# Designing a minibinder against BnaA06g12210D

The target is the BnaA06g12210D protein from Brassica napus.

Target sequence: MDIGFLPNIFTNAIKLRSLDVSRNRLVGKLPKSLINCESMEYLNLKGNKFKDTFPSWLGSLGSLHVLFLESNAFYGPVSSRFWFPSMRVIDISHNNFNGTLPQDYFVNWLQMSTVEGAEFSYQDGKPFNYEDLIEMMYKGVDTEFPRIFLGYKAIDFSGNKFTGRIPKSVGLLKELIHVNFSRNAFTGSIPSSFANLTNLEALDLSHNKLSGNIPRDLAGLSFVSYLDFSHNLLQG

Starting binder sequence: EEEIEFLKKIKFIFVLDKDDEDLDEILEEFLKLLEKELEKELKGDDGDEVEIEIDIEIEIEDDDDDKKKKVKVKINGLRIRKRR

Co-folded model of the target and the binder:
Amino acid sequence: MDIGFLPNIFTNAIKLRSLDVSRNRLVGKLPKSLINCESMEYLNLKGNKFKDTFPSWLGSLGSLHVLFLESNAFYGPVSSRFWFPSMRVIDISHNNFNGTLPQDYFVNWLQMSTVEGAEFSYQDGKPFNYEDLIEMMYKGVDTEFPRIFLGYKAIDFSGNKFTGRIPKSVGLLKELIHVNFSRNAFTGSIPSSFANLTNLEALDLSHNKLSGNIPRDLAGLSFVSYLDFSHNLLQG
Amino acid sequence: EEEIEFLKKIKFIFVLDKDDEDLDEILEEFLKLLEKELEKELKGDDGDEVEIEIDIEIEIEDDDDDKKKKVKVKINGLRIRKRR
């Protein structure tokens, strides 16, 4: 006998900082009371059977640094404009998201844009400290990061049904270390703005419909040790 | 009598002021809501009464630097018994 839904227990959870329900058999939609978790920094829904649209209302959670939706049944477009000013790590991979991402999609993702951004405005005047594990595909291998550190910033949108062009605004997220857009239906050229990501260590754009040449400016990325552009329509 | 192993990876971390006497109220309300919603889910089809046992681990860490304490609530398991 299984618990079917994540119980609607967050009505007065204003001091909740971290929620991890990963690898359960939860189904259905996210409970609306999660909007009341105004101090929440970490939300891990990985490995469930949630079937809902992208929870854009989580953008009102100004302290949210880590969001894992990986390996669920989320669906629909993610094209509505929402802001995650404090987001450091987001993984929405292996769902059924579709549609396009507007070219300015990442404009207001301040914590990933510069060291001088919102990072100097710590919640309660100190670095957030949670002991929860980050587990992400990194350089082609599932990797555990046993503690979140301030310098690790990553996005993983892989394994969905996204179409259209990769947004050039990704180049605004200069603090990113890991970017994964693989296994979608992205088209067009690889944005040359990836060359702005001077801290980048891993970039996976494989298994898409990307075309054109690989931008030569990417050769200047001195920290990159993993690039995968395979299974596309690229030249050169 | 059925024992079901799920929800055992659920972790909640709360941060409270050092002098905050709300801890008992927060945990009590949280656990009451949890039991209520679980009973609602499980009671359903037959109208059978169910007894729910929730295995909970609570760890409290003081943080003297900012006069806060962290309360980690971990659900280790769920046991369900139906009354005949």

Every structure and outcome here is a computed prediction, and nothing rests on binding measurements.

1. Q: What follows from changing valine 15 to aspartate in binder strand 2? A: Predicted binding is essentially unchanged, so the parent sequence, the best design so far, stays. Both residues form a backbone hydrogen bond with target Lys15 and lie against target Arg17. Aspartate makes no salt bridge with either, suggesting that the backbone matters most here.

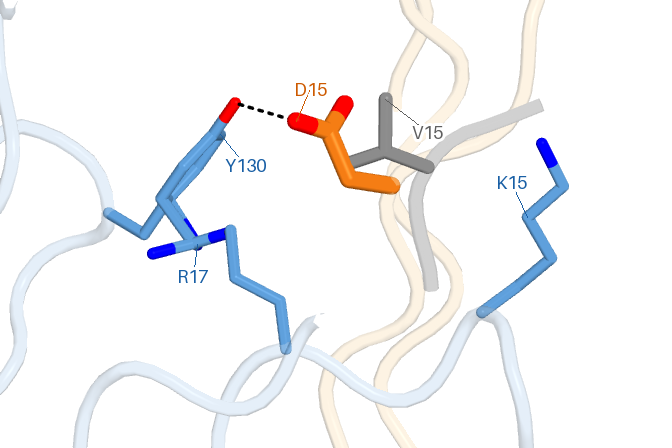
Binder valine 15 to aspartate near target Lys15, Arg17 and Tyr130, with the old side chain gray, the new one orange and target residues blue. The close-ups each come from a single predicted structure, whose polar contacts are dashed; the text counts only contacts that most of the models share.

2. Q: How does the binder fare with phenylalanine 14 to tryptophan in strand 2 and aspartate 66 to lysine in a loop? A: The pair is predicted to strengthen binding and becomes the parent sequence. The larger ring keeps phenylalanine's contacts with target Lys15 and Leu16. Lysine gives up a salt bridge to target Lys126, still touching it, but removes a negative charge near target Asp124. Either mutation could account for the gain.

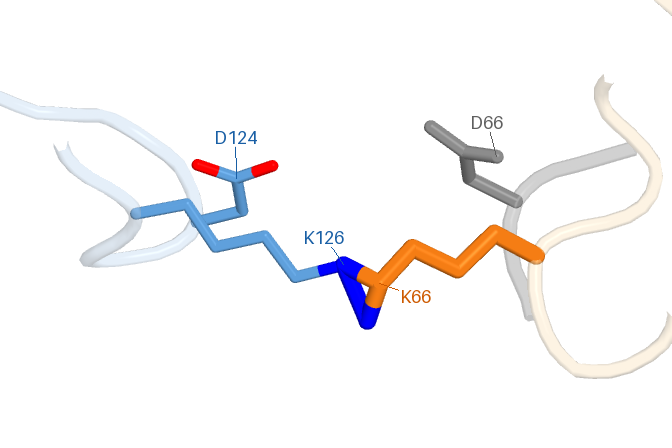
Binder aspartate 66 to lysine, with target Asp124 and Lys126.

3. Q: What about isoleucine 13 to valine in strand 2, with glutamate 37 to lysine in helix 1? A: This variant scores below the parent sequence and is dropped. Valine keeps the backbone bonds to target Arg17 and Ser18 but, one carbon shorter, loses target Tyr130. Lysine adds target Pro7 to glutamate's contact with target Ile9, while binder Phe12 loses Ile9. Reduced packing may be the cost.

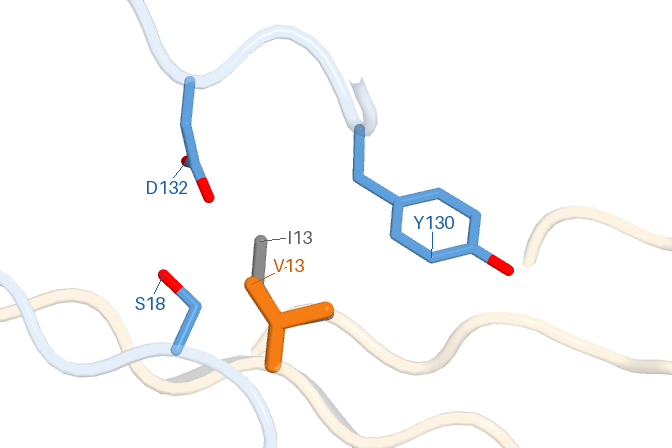
Binder isoleucine 13 to valine, with target Ser18, Tyr130 and Asp132.

4. Q: What happens with leucine 16 to isoleucine in strand 2 and leucine 33 to proline in helix 1? A: Affinity is expected to fall, and neither is kept. The leucines rest on target Lys15 and Ile9 respectively, whereas their replacements only graze them. Proline also lacks the amide hydrogen that a helix uses for bonding, so it may distort helix 1.

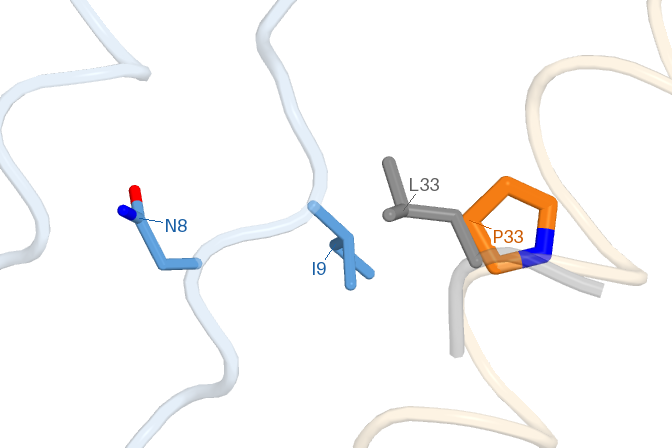
Binder leucine 33 to proline, with target Asn8 and Ile9.

5. Q: How do lysine 11 to isoleucine in strand 2 and leucine 42 to phenylalanine in helix 1 compare with the parent sequence? A: They score far below it and are discarded. In the parent, binder Lys11 pairs backbones with target Asp20 and hydrogen-bonds to the backbone of target Glu131, while binder Leu42 touches target Ile3. The variant cannot be placed reliably on the target, so its contacts offer no explanation.

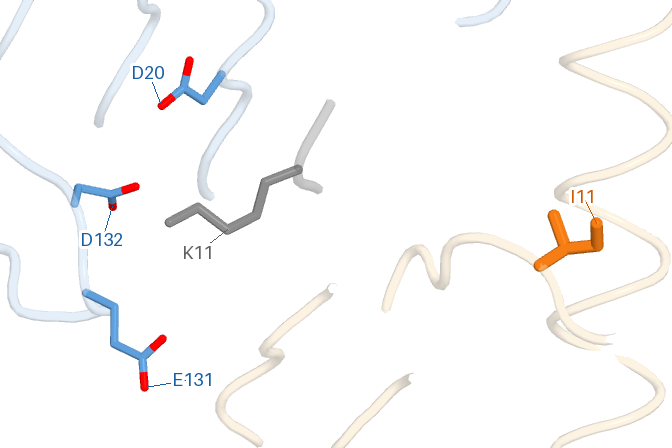
Binder lysine 11 to isoleucine, overlaid on the earlier pose, with target Asp20, Glu131 and Asp132.

6. Q: What is the effect of phenylalanine 6 to lysine in strand 1 plus lysine 70 to tyrosine in strand 4? A: The variant scores about level with the parent sequence, which stays. Position 6 trades packing on target Ile3 for a hydrogen bond to the backbone of target Met1. Position 70 moves from target Tyr130 to Phe128. These exchanges may roughly balance.

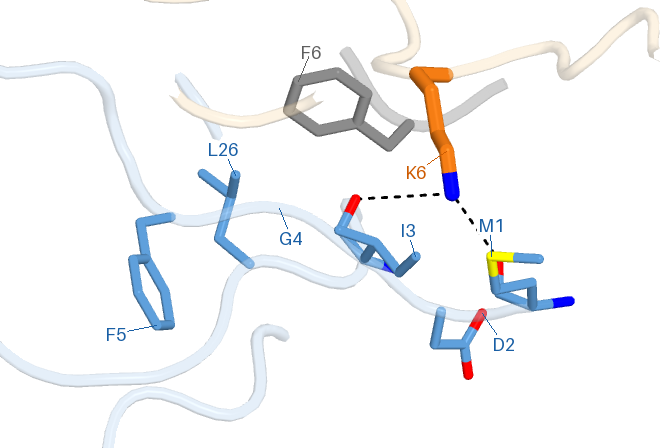
Binder phenylalanine 6 to lysine, with target Met1 through Phe5 and Leu26.

7. Q: What comes of glutamate 37 to phenylalanine in helix 1 and glutamate 61 to phenylalanine in strand 3? A: They are predicted to weaken binding and are dropped. Binder Phe37 leaves target Ile9 for Leu6, Pro7 and Leu26. Binder Phe61 removes a like charge near target Glu131 but only brushes target Phe128. The pose shifts: binder Phe12 and Phe30 lose target Ile9, and binder Glu29 loses its hydrogen bond to target Asn12. Those losses probably outweigh the new contacts.

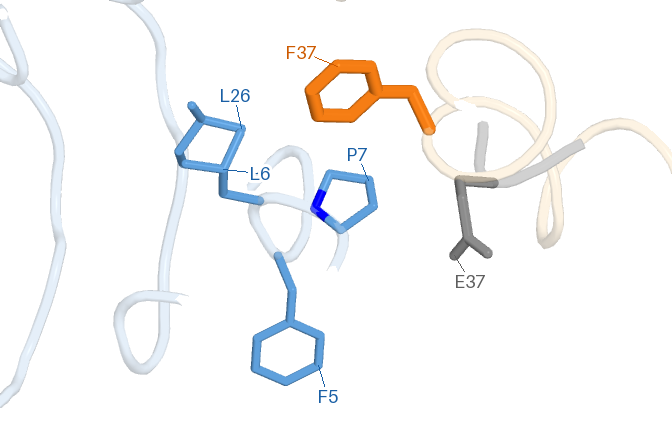
Binder glutamate 37 to phenylalanine, with the old binder overlaid on the new pose, beside target Phe5, Leu6, Pro7 and Leu26.

8. Q: How does phenylalanine 12 to leucine in strand 2 fare alongside lysine 70 to tyrosine in strand 4? A: The combination is expected to enhance affinity and becomes the parent sequence. Leucine keeps target Leu16 and Leu19 but gives up Ile9 and Phe10, while tyrosine lies against target Lys126 instead of Tyr130. Binder Phe6 and Leu7 gain target Phe5 and Leu26 respectively, and binder Val15 regains its backbone bond to target Lys15. The smaller leucine may let the strand settle better, though this trial does not isolate it.

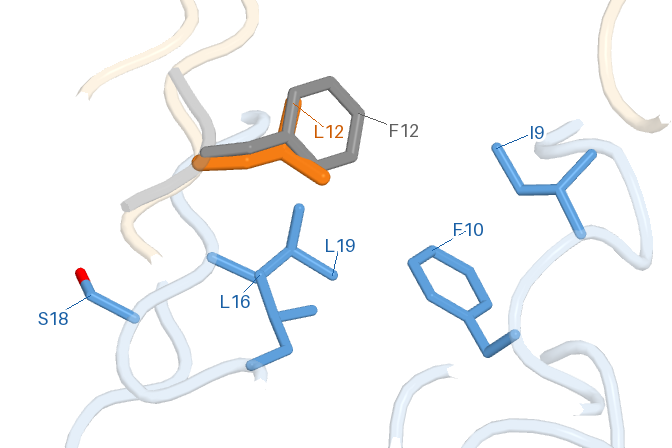
Binder phenylalanine 12 to leucine, with target Ile9, Phe10, Leu16, Ser18 and Leu19.

9. Q: What does lysine 11 to valine in strand 2 do alone? A: It is predicted to weaken binding greatly and is rejected. The binder takes a different pose, losing the backbone bond to target Asp20, and valine finds no lasting contact. Together with trial 5, this suggests that a hydrophobic, beta-branched side chain suits this acidic neighborhood poorly.

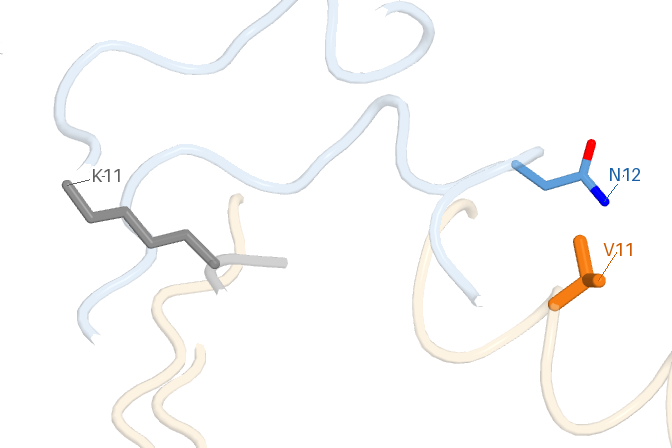
Binder lysine 11 to valine, with the old binder overlaid on the new pose, near target Asn12.

10. Q: And isoleucine 52 to valine in strand 3? A: Expected affinity hardly moves, and the parent sequence stays. Neither residue makes a consistent contact with the target, which probably explains the tolerance.

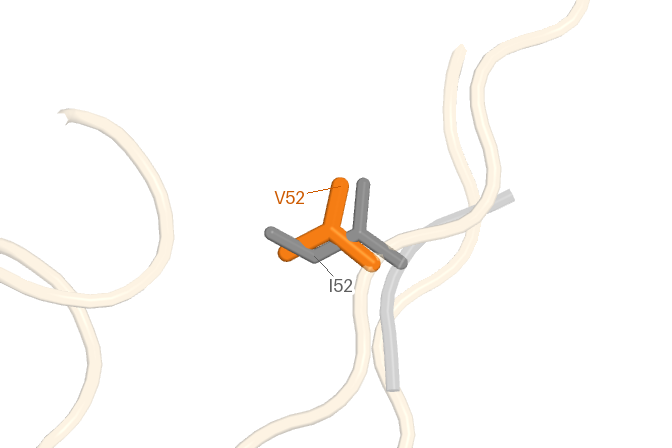
Binder isoleucine 52 to valine, with no target residue near enough to show.

11. Q: What results from lysine 8 to valine, in the loop before strand 2? A: It scores above the parent sequence and is carried forward. A backbone hydrogen bond to target Asn24 gives way to packing on that residue. Binder Phe6 moves from target Gly4 and Phe5 to Met1 and Asp2, and binder Leu7 loses target Leu26. The gain belongs to this mutation, although these contacts do not clearly explain it.

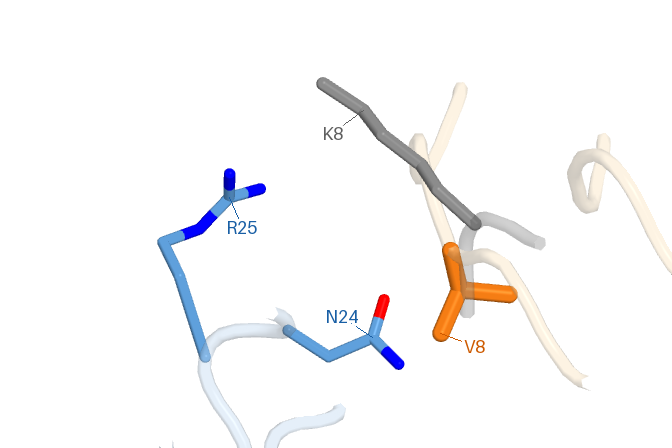
Binder lysine 8 to valine, with target Asn24 and Arg25.

12. Q: What about lysine 11 to glutamine in strand 2, with lysine 68 to arginine in strand 4? A: Predicted binding holds steady, so neither is adopted. Glutamine preserves the backbone bond to target Asp20 and touches target Glu131, suggesting that a long polar side chain suffices without a charge. Binder Lys68 has no regular target partner, whereas arginine forms a salt bridge to target Asp124 but sits near the like-charged target Arg17.

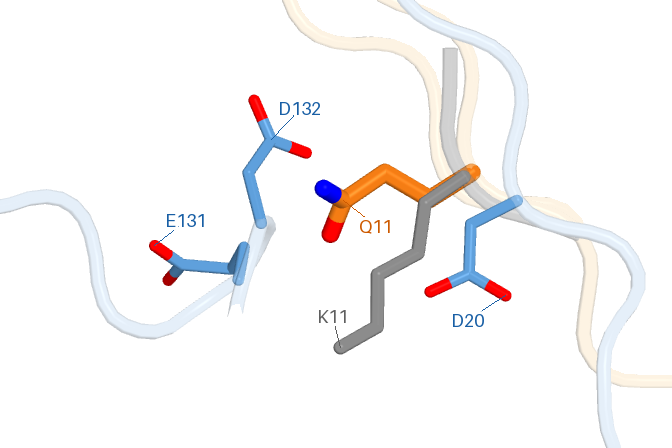
Binder lysine 11 to glutamine, with target Asp20, Glu131 and Asp132.

13. Q: How does the binder respond to leucine 12 to lysine in strand 2 and isoleucine 80 to glutamate in strand 4? A: The pair is expected to reduce affinity sharply and is discarded. In a different pose, position 12 loses target Leu16 and Leu19, while position 80, previously without a stable contact, pairs backbones with target Met1. Burying a charge against two leucines is a plausible penalty, though glutamate may contribute too.

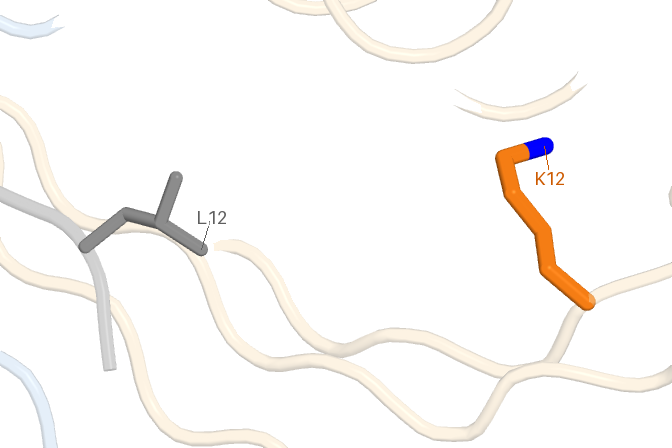
Binder leucine 12 to lysine, with the old binder overlaid on the new pose and no target residue near enough to show.

14. Q: What follows from leucine 34 to tyrosine in helix 1 and isoleucine 56 to valine in strand 3? A: Binding is predicted to strengthen, and both enter the parent sequence. Tyrosine keeps target Ile9 and adds Pro7, a natural partner for an aromatic ring. Binder Phe30, Glu37 and Leu38 gain target Phe10, Pro7 and Phe5 respectively. Position 56 has no persistent target contact either way, so broader helix packing is the likelier cause, though an internal effect of valine remains possible.

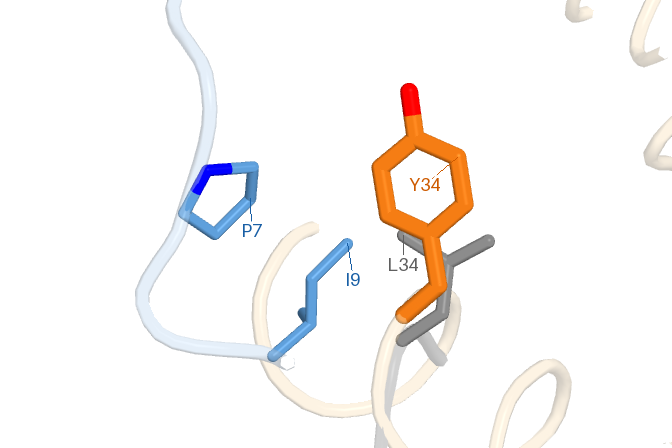
Binder leucine 34 to tyrosine, with target Pro7 and Ile9.

15. Q: What is the effect of isoleucine 13 to glutamine in strand 2 with glutamate 37 to aspartate in helix 1? A: The variant scores below the parent sequence and is dropped. Glutamine keeps the backbone pairing and adds hydrogen bonds to target Ser18 and Asp132, but loses target Asn129. The shorter aspartate holds target Pro7 but misses Ile9. Binder Val8 and Leu38 also lose target Asn24 and Phe5, so the new bonds apparently fail to repay the lost packing.

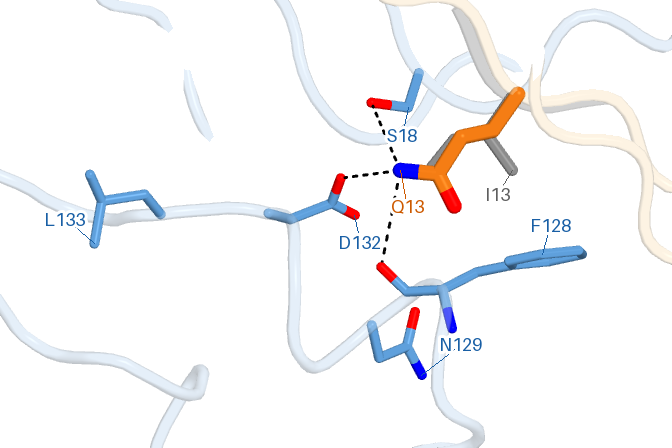
Binder isoleucine 13 to glutamine, with target Ser18, Phe128, Asn129, Asp132 and Leu133.

The best design comes from trial 14 and scores far above the start, with a confidently predicted interface. It carries Val8, Leu12, Trp14, Tyr34, Val56, Lys66 and Tyr70.

Final sequence: EEEIEFLVKIKLIWVLDKDDEDLDEILEEFLKLYEKELEKELKGDDGDEVEIEIDVEIEIEDDDDKKKKYVKVKINGLRIRKRR

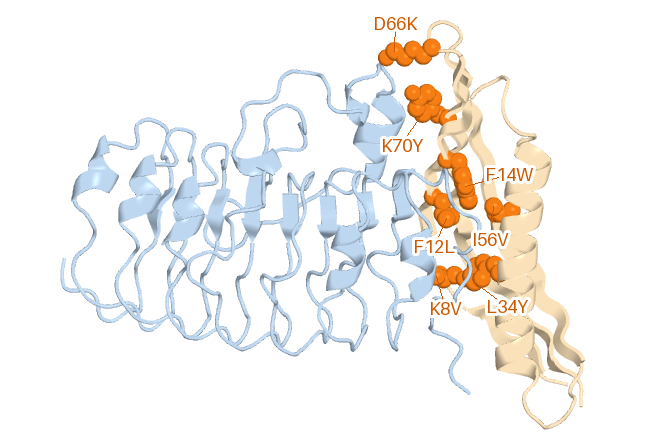
The final complex, with the target pale blue, the binder pale orange and side chains that differ from the start as orange spheres.

The predictions favor a binder whose strand 2 pairs backbones with target Lys15, Arg17, Ser18 and Asp20 through positions 15, 13 and 11. Along it, they favor lysine or glutamine at 11, a hydrophobic residue such as leucine at 12 against target Leu16 and Leu19, isoleucine at 13 and an aromatic ring at 14. Position 15 accepts valine or aspartate, and valine at loop position 8 helps beside target Asn24.

They also favor helix 1 covering target Phe5, Pro7, Ile9 and Phe10, using binder Phe30, Leu33, Tyr34, Glu37 and Leu38, with binder Lys66 and Tyr70 near target Asp124 and Lys126. The clearest thing to avoid is a beta-branched hydrophobic residue at 11. Lysine at 12, proline at 33 and replacements at 13 or 37 also look unfavorable, though each appears only alongside another mutation.